Student: The target is a DinB-like domain-containing protein from Bacilli: MEHNLKVREELLQVIEGLTDEQINEVVEDGKWTIAQVLEHLYLTEKIVVRSFSGAQHITAENPVKLRKVHLTQDRSQKVNAPKFLVPSNEYQTVEQLSEKLKKSRESLQAFMSEVSENDLNGKFLPHPFFDKLTLNQWVEFLGYHEKRHIAQIEELKMALGR

The starting minibinder is: MKKYKYNLDKHFPQTAYMVLFGWDEEKLFKKVKKFYPNLTDKQVKEKIEEAYYYVEEEVEKMD

The predicted pose of the binder on its target:
Amino acid sequence: MEHNLKVREELLQVIEGLTDEQINEVVEDGKWTIAQVLEHLYLTEKIVVRSFSGAQHITAENPVKLRKVHLTQDRSQKVNAPKFLVPSNEYQTVEQLSEKLKKSRESLQAFMSEVSENDLNGKFLPHPFFDKLTLNQWVEFLGYHEKRHIAQIEELKMALGR
Amino acid sequence: MKKYKYNLDKHFPQTAYMVLFGWDEEKLFKKVKKFYPNLTDKQVKEKIEEAYYYVEEEVEKMD
Repeated sequence: MEHNLKVREELLQVIEGLTDEQINEVVEDGKWTIAQVLEHLYLTEKIVVRSFSGAQHITAENPVKLRKVHLTQDRSQKVNAPKFLVPSNEYQTVEQLSEKLKKSRESLQAFMSEVSENDLNGKFLPHPFFDKLTLNQWVEFLGYHEKRHIAQIEELKMALGR
Repeated sequence: MKKYKYNLDKHFPQTAYMVLFGWDEEKLFKKVKKFYPNLTDKQVKEKIEEAYYYVEEEVEKMD
């Protein structure tokens, strides 16, 4: 989790000082607001962590390959968000989104405090790009996924003149 | 909306997670077809739809 902690510190620094109005401002039709990017990070972390209890054991019939999970942070290839991870269009405050992000992070930390190393590396869930990831690789994915969206927020801040 | 009872089919949880995580429609169909090789194409599409309703219900419970 060390990388996930560092990335979250960076996220909070990047949004520091933004107002509720700024995070909900539409920069360009068809692009997410900063608030929507933050909610997407929350939904992704919450739903991924909730999915860990249903992970399957790795077997000879279900092998998991080593994957370059760090490629998740690359913004050169655009991918649409899964339906269940698409943020709402509702106005949300910095305080509301910070609380959501805190709650999803607490669920990840609770999972990591309870999971055995054998389960962390011996269980998997399907991933739409990597085919299968171990639970440890899923935790790494969340960090790189958040890193990619920090870059998106920085682009949005530049568009807002921040 | 009908509740779908989870059965002993080991592939349904995998199908549900592929739906949840937004697998490409063509890749999803091909993968599910392999999970259920005796199903027709229509029956595979019905299995995917079943997984969609299951996922929708489970996501609603997360709040």

Tutor: Every structure and every effect of a sequence change here is predicted by computer, not measured.

Student: Take binder glutamine 14 to leucine, tryptophan 23 to phenylalanine and aspartate 24 to proline. Gln14 hydrogen-bonds to target Gln56, Trp23 lies against target Pro126, His127, Pro128 and Asp131, and Asp24 has no steady partner. Is predicted binding tighter, looser or the same?

Tutor: Much looser, with no reliable pose to explain why. The starting sequence remains our working design.

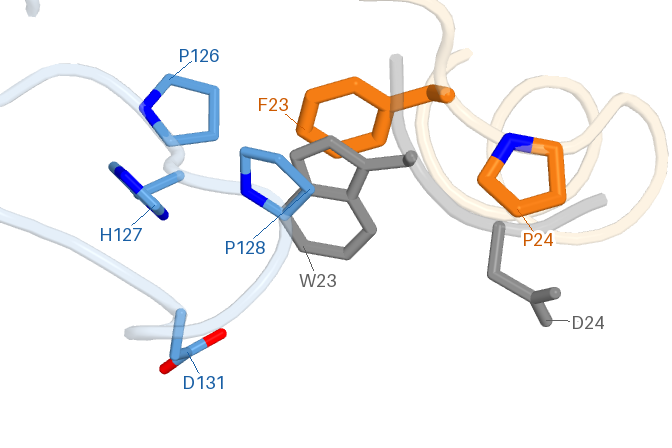
Tryptophan 23 to phenylalanine and aspartate 24 to proline near target Pro126, His127, Pro128 and Asp131, with old side chains gray, new ones orange and target residues blue. In every panel, a dashed line is a polar contact in that particular model; some don't hold up in repeat predictions, and the text doesn't count them.

Student: Would predicted binding be better or worse with glutamine 14 to leucine and tryptophan 23 to phenylalanine, plus methionine 62 to leucine? Met62 rests on target Ile47 and Arg50.

Tutor: Far worse, again without a trustworthy pose. No single substitution can be blamed, and none is kept.

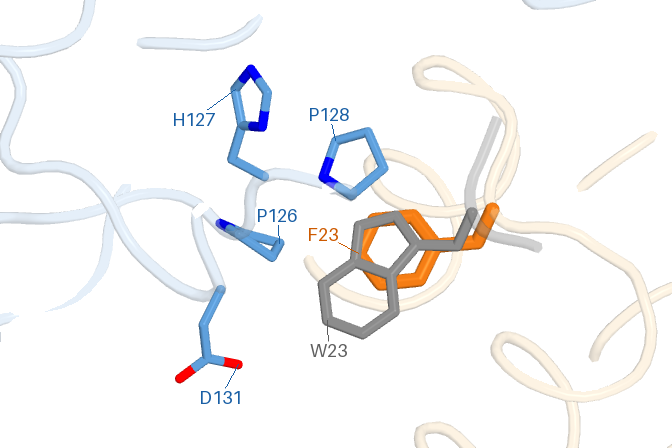
Tryptophan 23 to phenylalanine beside target Pro126, His127, Pro128 and Asp131.

Student: Tell me if proline 13 to lysine, glutamine 14 to leucine and tyrosine 17 to asparagine compromise predicted binding. In the binder's first helix, Pro13 has no steady contact, while Tyr17 hydrogen-bonds to target Ser51's backbone and touches Gly54, Leu125 and Pro126.

Tutor: They strengthen it, and this becomes the working design. Lys13 grazes target Gln56, Leu14 meets Gln56 and Phe124, and Asn17 keeps only Pro126. Nonpolar contact with Phe124 may help, though leucine also appeared in both weaker variants, so the credit belongs to the combination.

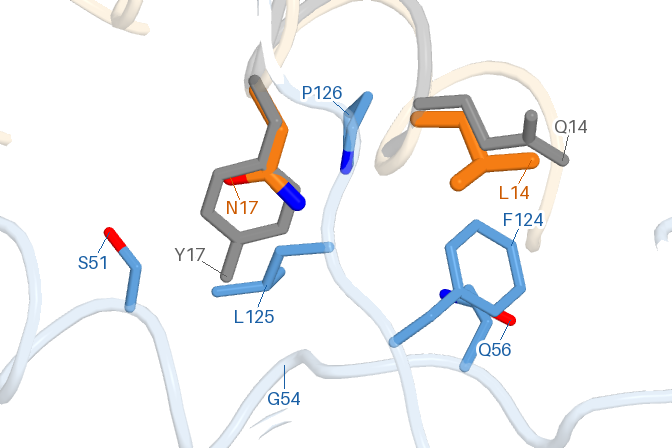
Tyrosine 17 to asparagine and glutamine 14 to leucine among target Ser51, Gly54, Gln56, Phe124, Leu125 and Pro126.

Student: Do leucine 14 to tyrosine, glycine 22 to aspartate and methionine 62 to tyrosine make a stronger or weaker predicted binder? Gly22, in a loop, brushes target Pro82 and Pro128.

Tutor: A weaker one, so we drop it. Tyr14 adds target Pro126, Asp22 meets Pro82, and Tyr62 adds a backbone hydrogen bond with Lys46. But binder Lys31 loses its salt bridge to target Asp131, so the bulkier residues may shift the fit.

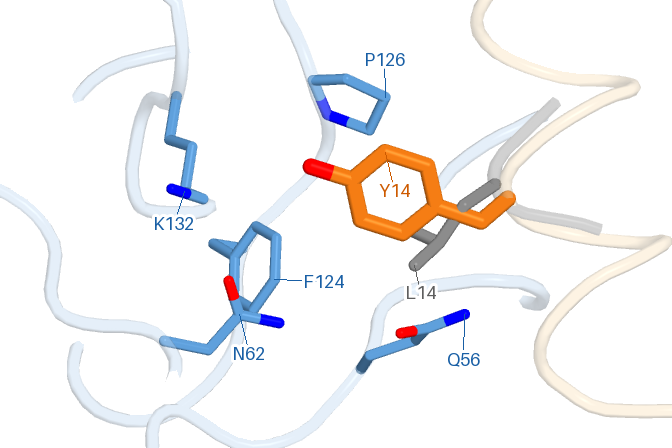
Leucine 14 to tyrosine near target Gln56, Phe124 and Pro126.

Student: True or false: lysine 13 to glutamine with leucine 20 to methionine is predicted to bind less tightly than the working design. Leu20 sits against target Ile47 and Phe84.

Tutor: True, so we leave it. Gln13 reaches target Gly54, but Met20 loses Phe84 and binder Leu14 loses Phe124. Branched leucine may bridge Ile47 and Phe84 better than flexible methionine.

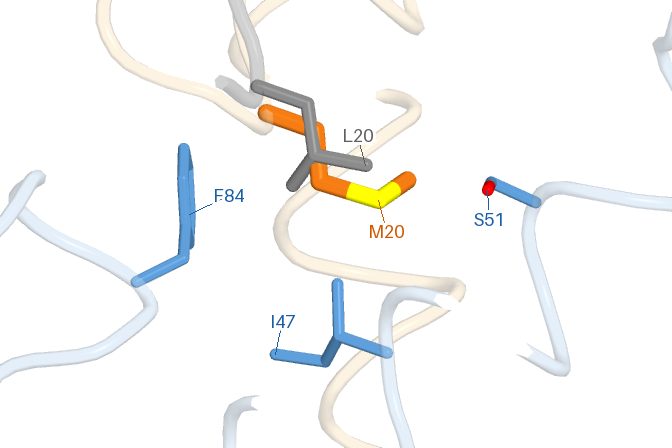
Leucine 20 to methionine near target Ile47, Ser51 and Phe84.

Student: What is the predicted verdict on lysine 10 to glutamine, glycine 22 to arginine and methionine 62 to glutamine: tighter, looser or the same? Lys10 only skims target Gln56 and Asn62.

Tutor: Much looser, and it is discarded. Polar glutamine may suit target Ile47 poorly, but without a dependable pose that is a guess.

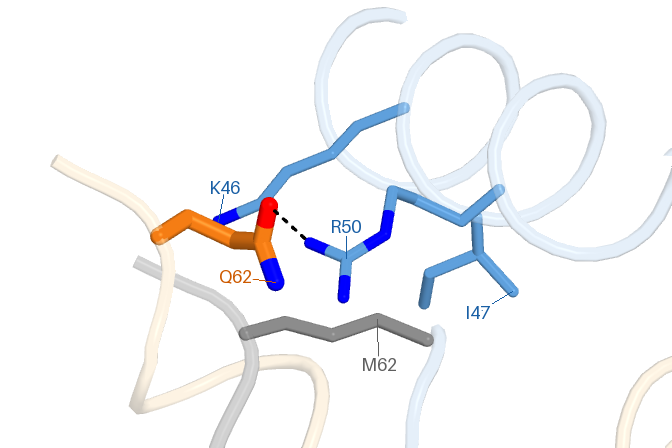
Methionine 62 to glutamine beside target Lys46, Ile47 and Arg50.

Student: Would lysine 10 to proline with tryptophan 23 to phenylalanine be expected to bind better or worse? Trp23 still covers target Pro126, His127, Pro128 and Asp131.

Tutor: Better, and both enter the working design. Pro10 makes a backbone hydrogen bond with target Gln56, while Phe23 keeps everything but Asp131. Proline may steady the start of the helix, and the smaller ring seems sufficient for the target loop, though their contributions can't be separated.

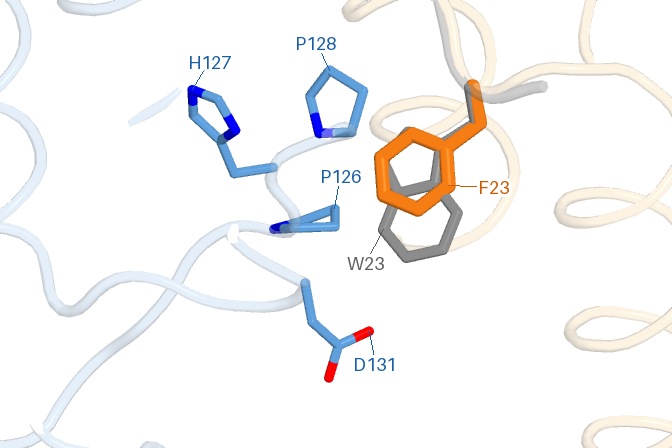
Tryptophan 23 to phenylalanine against target Pro126, His127, Pro128 and Asp131.

Student: Do lysine 31 to glutamine and methionine 62 to isoleucine compromise predicted binding? Lys31, in the second helix, pairs with target Asp131 but lies near the like charge of Lys132.

Tutor: Yes, severely, so neither stays. Gln31 has no steady partner, and Ile62 touches target Lys46 and Ile47 but not Arg50. Losing the salt bridge may cost more than relieving the repulsion gains, and Pro10's hydrogen bond goes too.

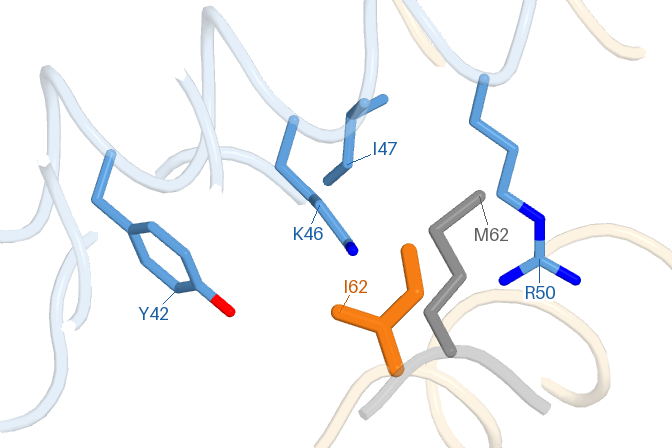
Methionine 62 to isoleucine near target Tyr42, Lys46, Ile47 and Arg50.

Student: Which describes asparagine 17 to glycine, leucine 20 to tyrosine and lysine 31 to arginine: a stronger predicted binder or a weaker one? The old residues meet target Pro126, the Ile47 and Phe84 pair, and Asp131, respectively.

Tutor: A far weaker one, also dropped. No credible pose emerges, though glycine could loosen the helix and tyrosine could crowd its neighbors.

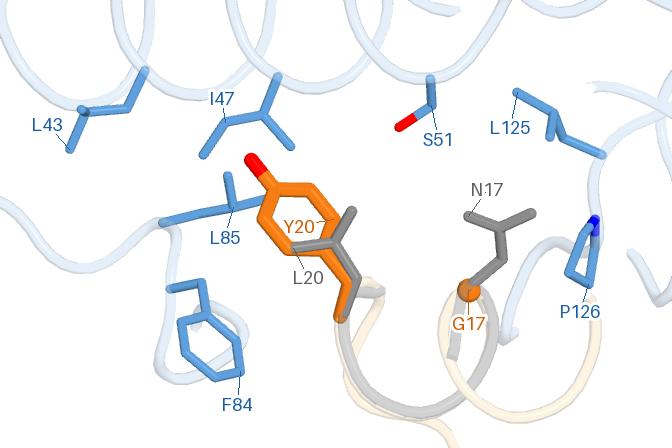
Leucine 20 to tyrosine and asparagine 17 to glycine, overlaid on the earlier pose near target Ile47, Phe84 and Pro126.

Student: True or false: lysine 13 to arginine, leucine 14 to glutamate and methionine 62 to leucine loosen predicted binding. Leu14 currently touches target Gln56 and Phe124.

Tutor: True, and the working design stands. Arg13 still just grazes target Gln56, and Leu62 adds Lys46. Glu14 trades Gln56 for Pro126 and stays against Phe124, nonpolar surroundings that probably suit a charge poorly.

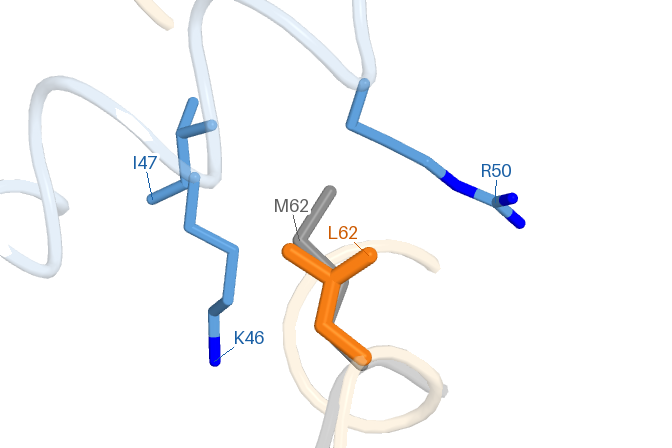
Methionine 62 to leucine beside target Lys46, Ile47 and Arg50.

Student: Give a predicted verdict on leucine 20 to methionine, phenylalanine 23 to methionine and methionine 62 to glutamine. Phe23 lies on target Pro126, His127 and Pro128.

Tutor: Much looser, so nothing carries forward. Met20 loses target Phe84, Met23 hardly reaches the loop, and Gln62 gives up Ile47 while gaining Lys46. Nonpolar contact thins at each site, which probably adds up.

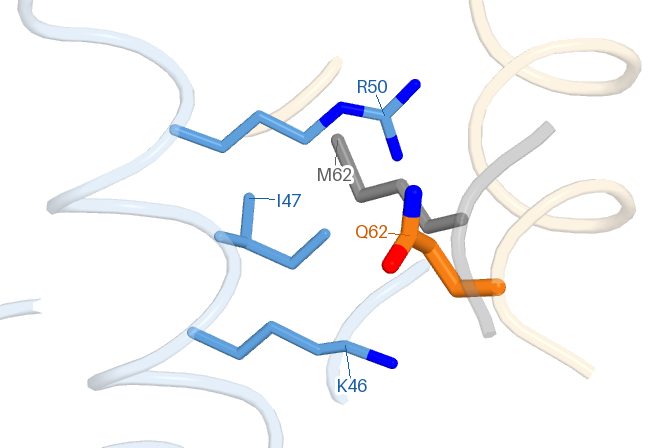
Methionine 62 to glutamine near target Lys46, Ile47 and Arg50.

Student: Is predicted binding better or worse after asparagine 7 to lysine and leucine 14 to glutamate? Unlike Leu14, Asn7 has no steady target contact.

Tutor: Worse, and we set it aside. Lys7 finds no partner either, while Glu14 exchanges target Gln56 and Phe124 for Pro126. That adds to the suspicion that position 14 prefers leucine to a charge.

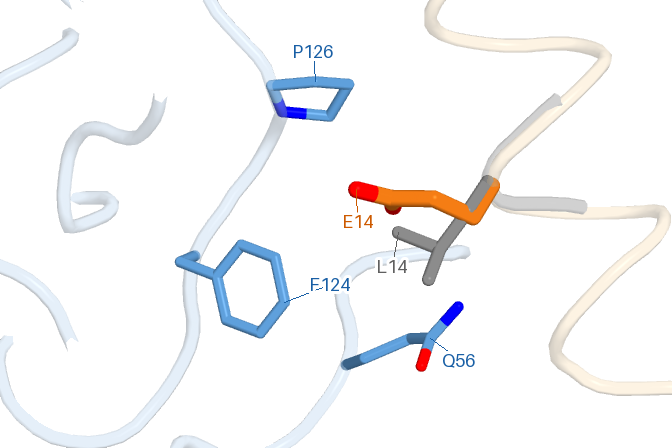
Leucine 14 to glutamate among target Gln56, Phe124 and Pro126.

Student: Tell me if lysine 13 to alanine, phenylalanine 23 to isoleucine and aspartate 63 to asparagine compromise predicted binding. Asp63, at the binder's tip, now only brushes target Tyr42 and Lys46.

Tutor: Yes, badly, so they go. Ala13 and Asn63 make only glancing contacts, and Ile23 loses target Pro126. Binder Pro10 and Lys27 also lose hydrogen bonds. A flat aromatic ring probably covers the target's prolines better than isoleucine.

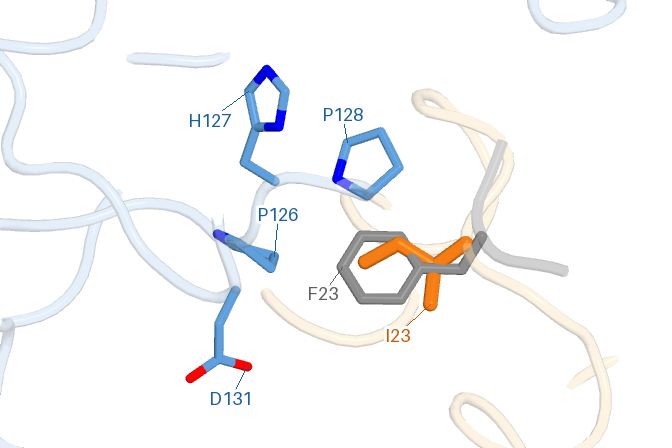
Phenylalanine 23 to isoleucine beside target Pro126, His127, Pro128 and Asp131.

Student: Do asparagine 17 to tyrosine and phenylalanine 21 to histidine give a stronger or weaker predicted binder? Asn17 touches target Pro126, and Phe21 nestles among Val48, Leu125 and Trp138.

Tutor: A much weaker one, with no convincing pose, and it isn't kept. Polar histidine may be unwelcome in that hydrophobic pocket, but the tyrosine could contribute too.

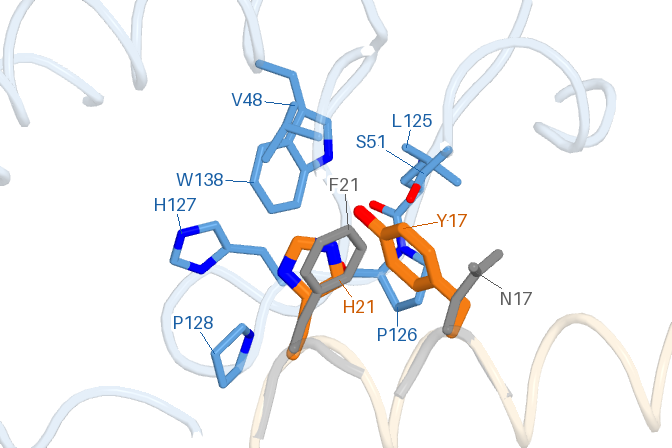
Phenylalanine 21 to histidine and asparagine 17 to tyrosine, overlaid on the earlier pose near target Val48, Ser51, Leu125, Pro126 and Trp138.

Student: True or false: leucine 20 to methionine with glutamate 56 to methionine weakens predicted binding. Binder Glu56, in the third helix, forms a salt bridge with target Lys83 and, like Leu20, touches Phe84.

Tutor: True, by a wide margin, so we drop it. Met56 keeps target Phe84 but cannot pair with Lys83, and Met20 again loses Phe84. Both losses plausibly loosen the hold on this patch.

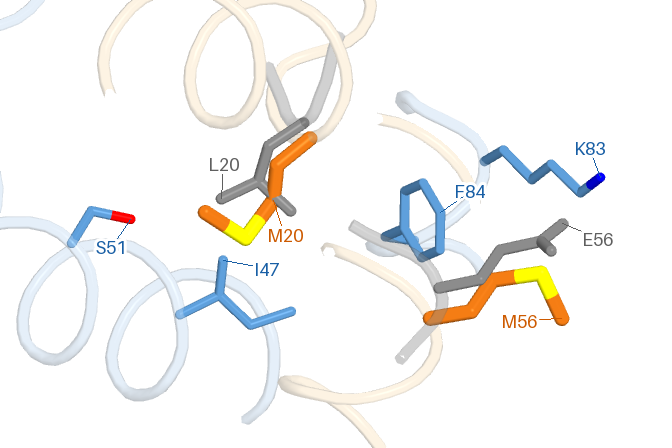
Leucine 20 to methionine and glutamate 56 to methionine near target Ile47, Ser51, Lys83 and Phe84.

Student: Are phenylalanine 23 to tryptophan and lysine 27 to phenylalanine predicted to make binding tighter, looser or the same? Lys27 hydrogen-bonds to the backbone of target Pro128, which Phe23 also touches.

Tutor: Much looser, and neither is adopted. Trp23 keeps the same loop partners, but Phe27 has no steady contact. Since earlier working designs tolerated tryptophan, losing lysine's hydrogen bond is a reasonable suspect.

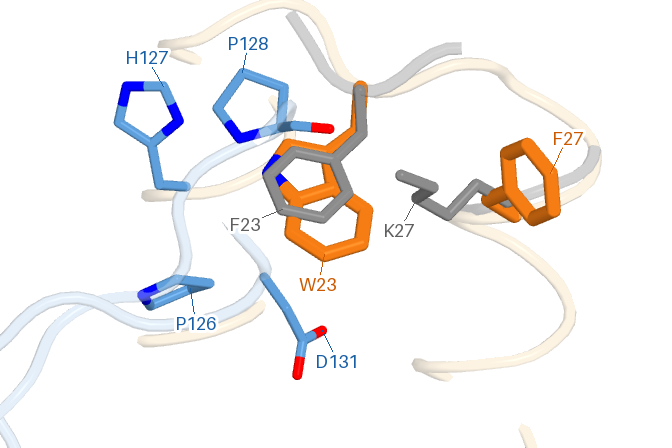
Phenylalanine 23 to tryptophan and lysine 27 to phenylalanine near target Pro126, His127, Pro128 and Asp131.

Student: Would phenylalanine 21 to leucine and phenylalanine 23 to tyrosine, in the pocket and on the target loop respectively, be expected to bind better or worse?

Tutor: Far worse, so both phenylalanines stay. Tyr23 adds a hydrogen bond to target His127's backbone, but Leu21 keeps only Trp138, losing Val48 and Leu125. Leucine probably underfills the pocket.

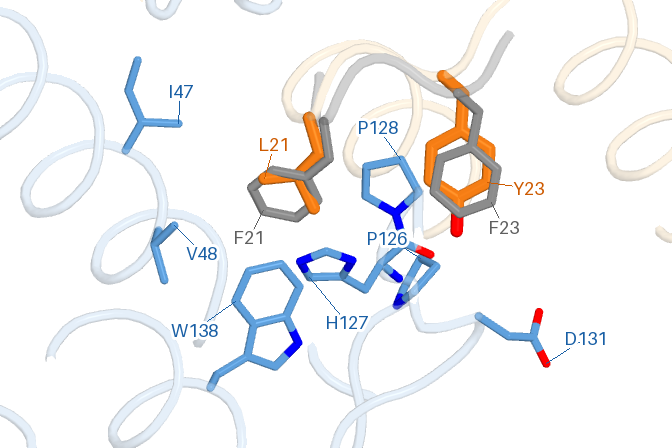
Phenylalanine 21 to leucine and phenylalanine 23 to tyrosine near target Val48, Pro126, His127, Pro128 and Trp138.

Student: Do asparagine 17 to tyrosine, leucine 28 to isoleucine and valine 59 to leucine compromise predicted binding? Leu28 has no steady target contact, and Val59 leans on target Phe84.

Tutor: Yes, greatly, and they are left out. Tyr17 regains its broad contacts and hydrogen-bonds to target Gly54's backbone, Leu59 adds Ile47, and Ile28 stays unengaged. Binder Phe21 loses target Leu125 and Lys27 loses its hydrogen bond, but the contacts don't readily explain so large a drop.

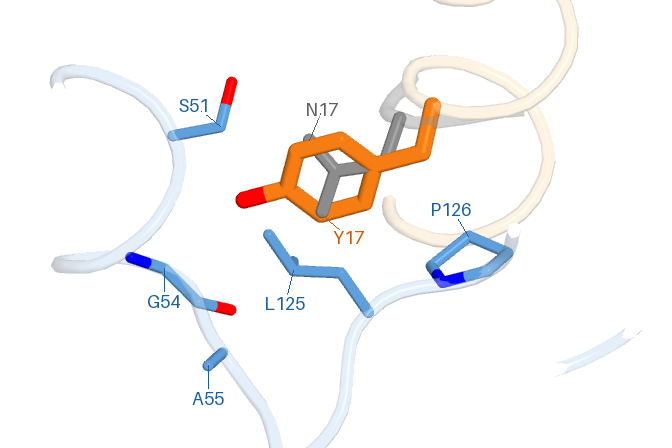
Asparagine 17 to tyrosine among target Ser51, Gly54, Ala55, Leu125 and Pro126.

Student: Do lysine 13 to proline and valine 19 to leucine make a stronger or weaker predicted binder? The old residues only graze target Gln56 and Phe84, respectively.

Tutor: A far weaker one, lacking a reliable pose. Proline can strain a helix, but the starting design had Pro13, so the cause is unclear. We keep the working design.

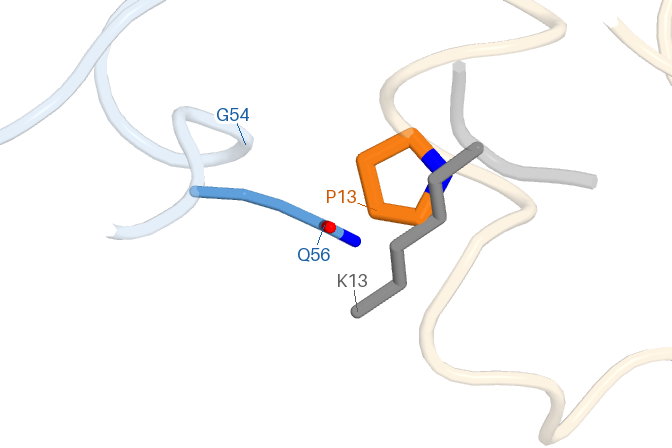
Lysine 13 to proline beside target Gly54 and Gln56.

Student: Which design is best overall?

Tutor: The one combining lysine 10 to proline, proline 13 to lysine, glutamine 14 to leucine, tyrosine 17 to asparagine and tryptophan 23 to phenylalanine. It has a confidently modelled interface and is predicted to bind far better than the start: MKKYKYNLDPHFKLTANMVLFGFDEEKLFKKVKKFYPNLTDKQVKEKIEEAYYYVEEEVEKMD

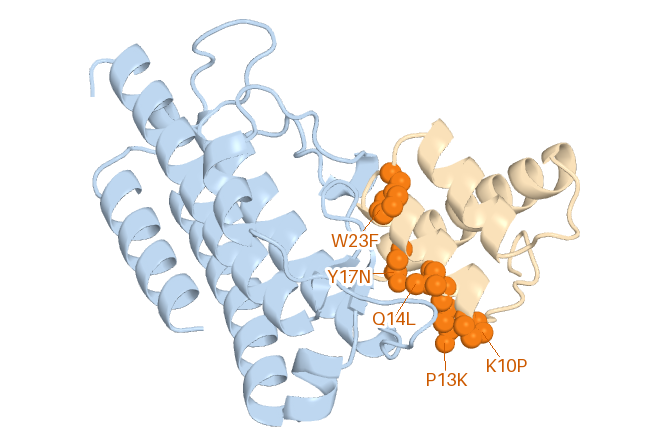
The final complex, with the target pale blue, the binder pale orange and side chains that differ from the start as orange spheres.

Student: What does this target want from a binder?

Tutor: The predictions favor a well-fitted nonpolar core. That means binder Phe21 among target Val48, Leu125 and Trp138, an aromatic Phe23 on Pro126 to Pro128, and Leu14 against Phe124. Binder Met18 and a compact Asn17 also meet target Pro126. Binder Leu20, Val55 and Val59 gather around target Phe84, and Met62 spans Ile47 and Arg50.

Around that core, they favor binder Pro10 and Lys27 for hydrogen bonds with target Gln56 and Pro128, and binder Lys31 and Glu56 for salt bridges with target Asp131 and Lys83.

They disfavor a charge at binder position 14, methionine at 20, smaller or polar residues at 21, nonaromatic ones at 23, and giving up the salt bridges. Extra contacts alone don't guarantee a predicted gain, and because substitutions always came in groups, each preference remains an inference.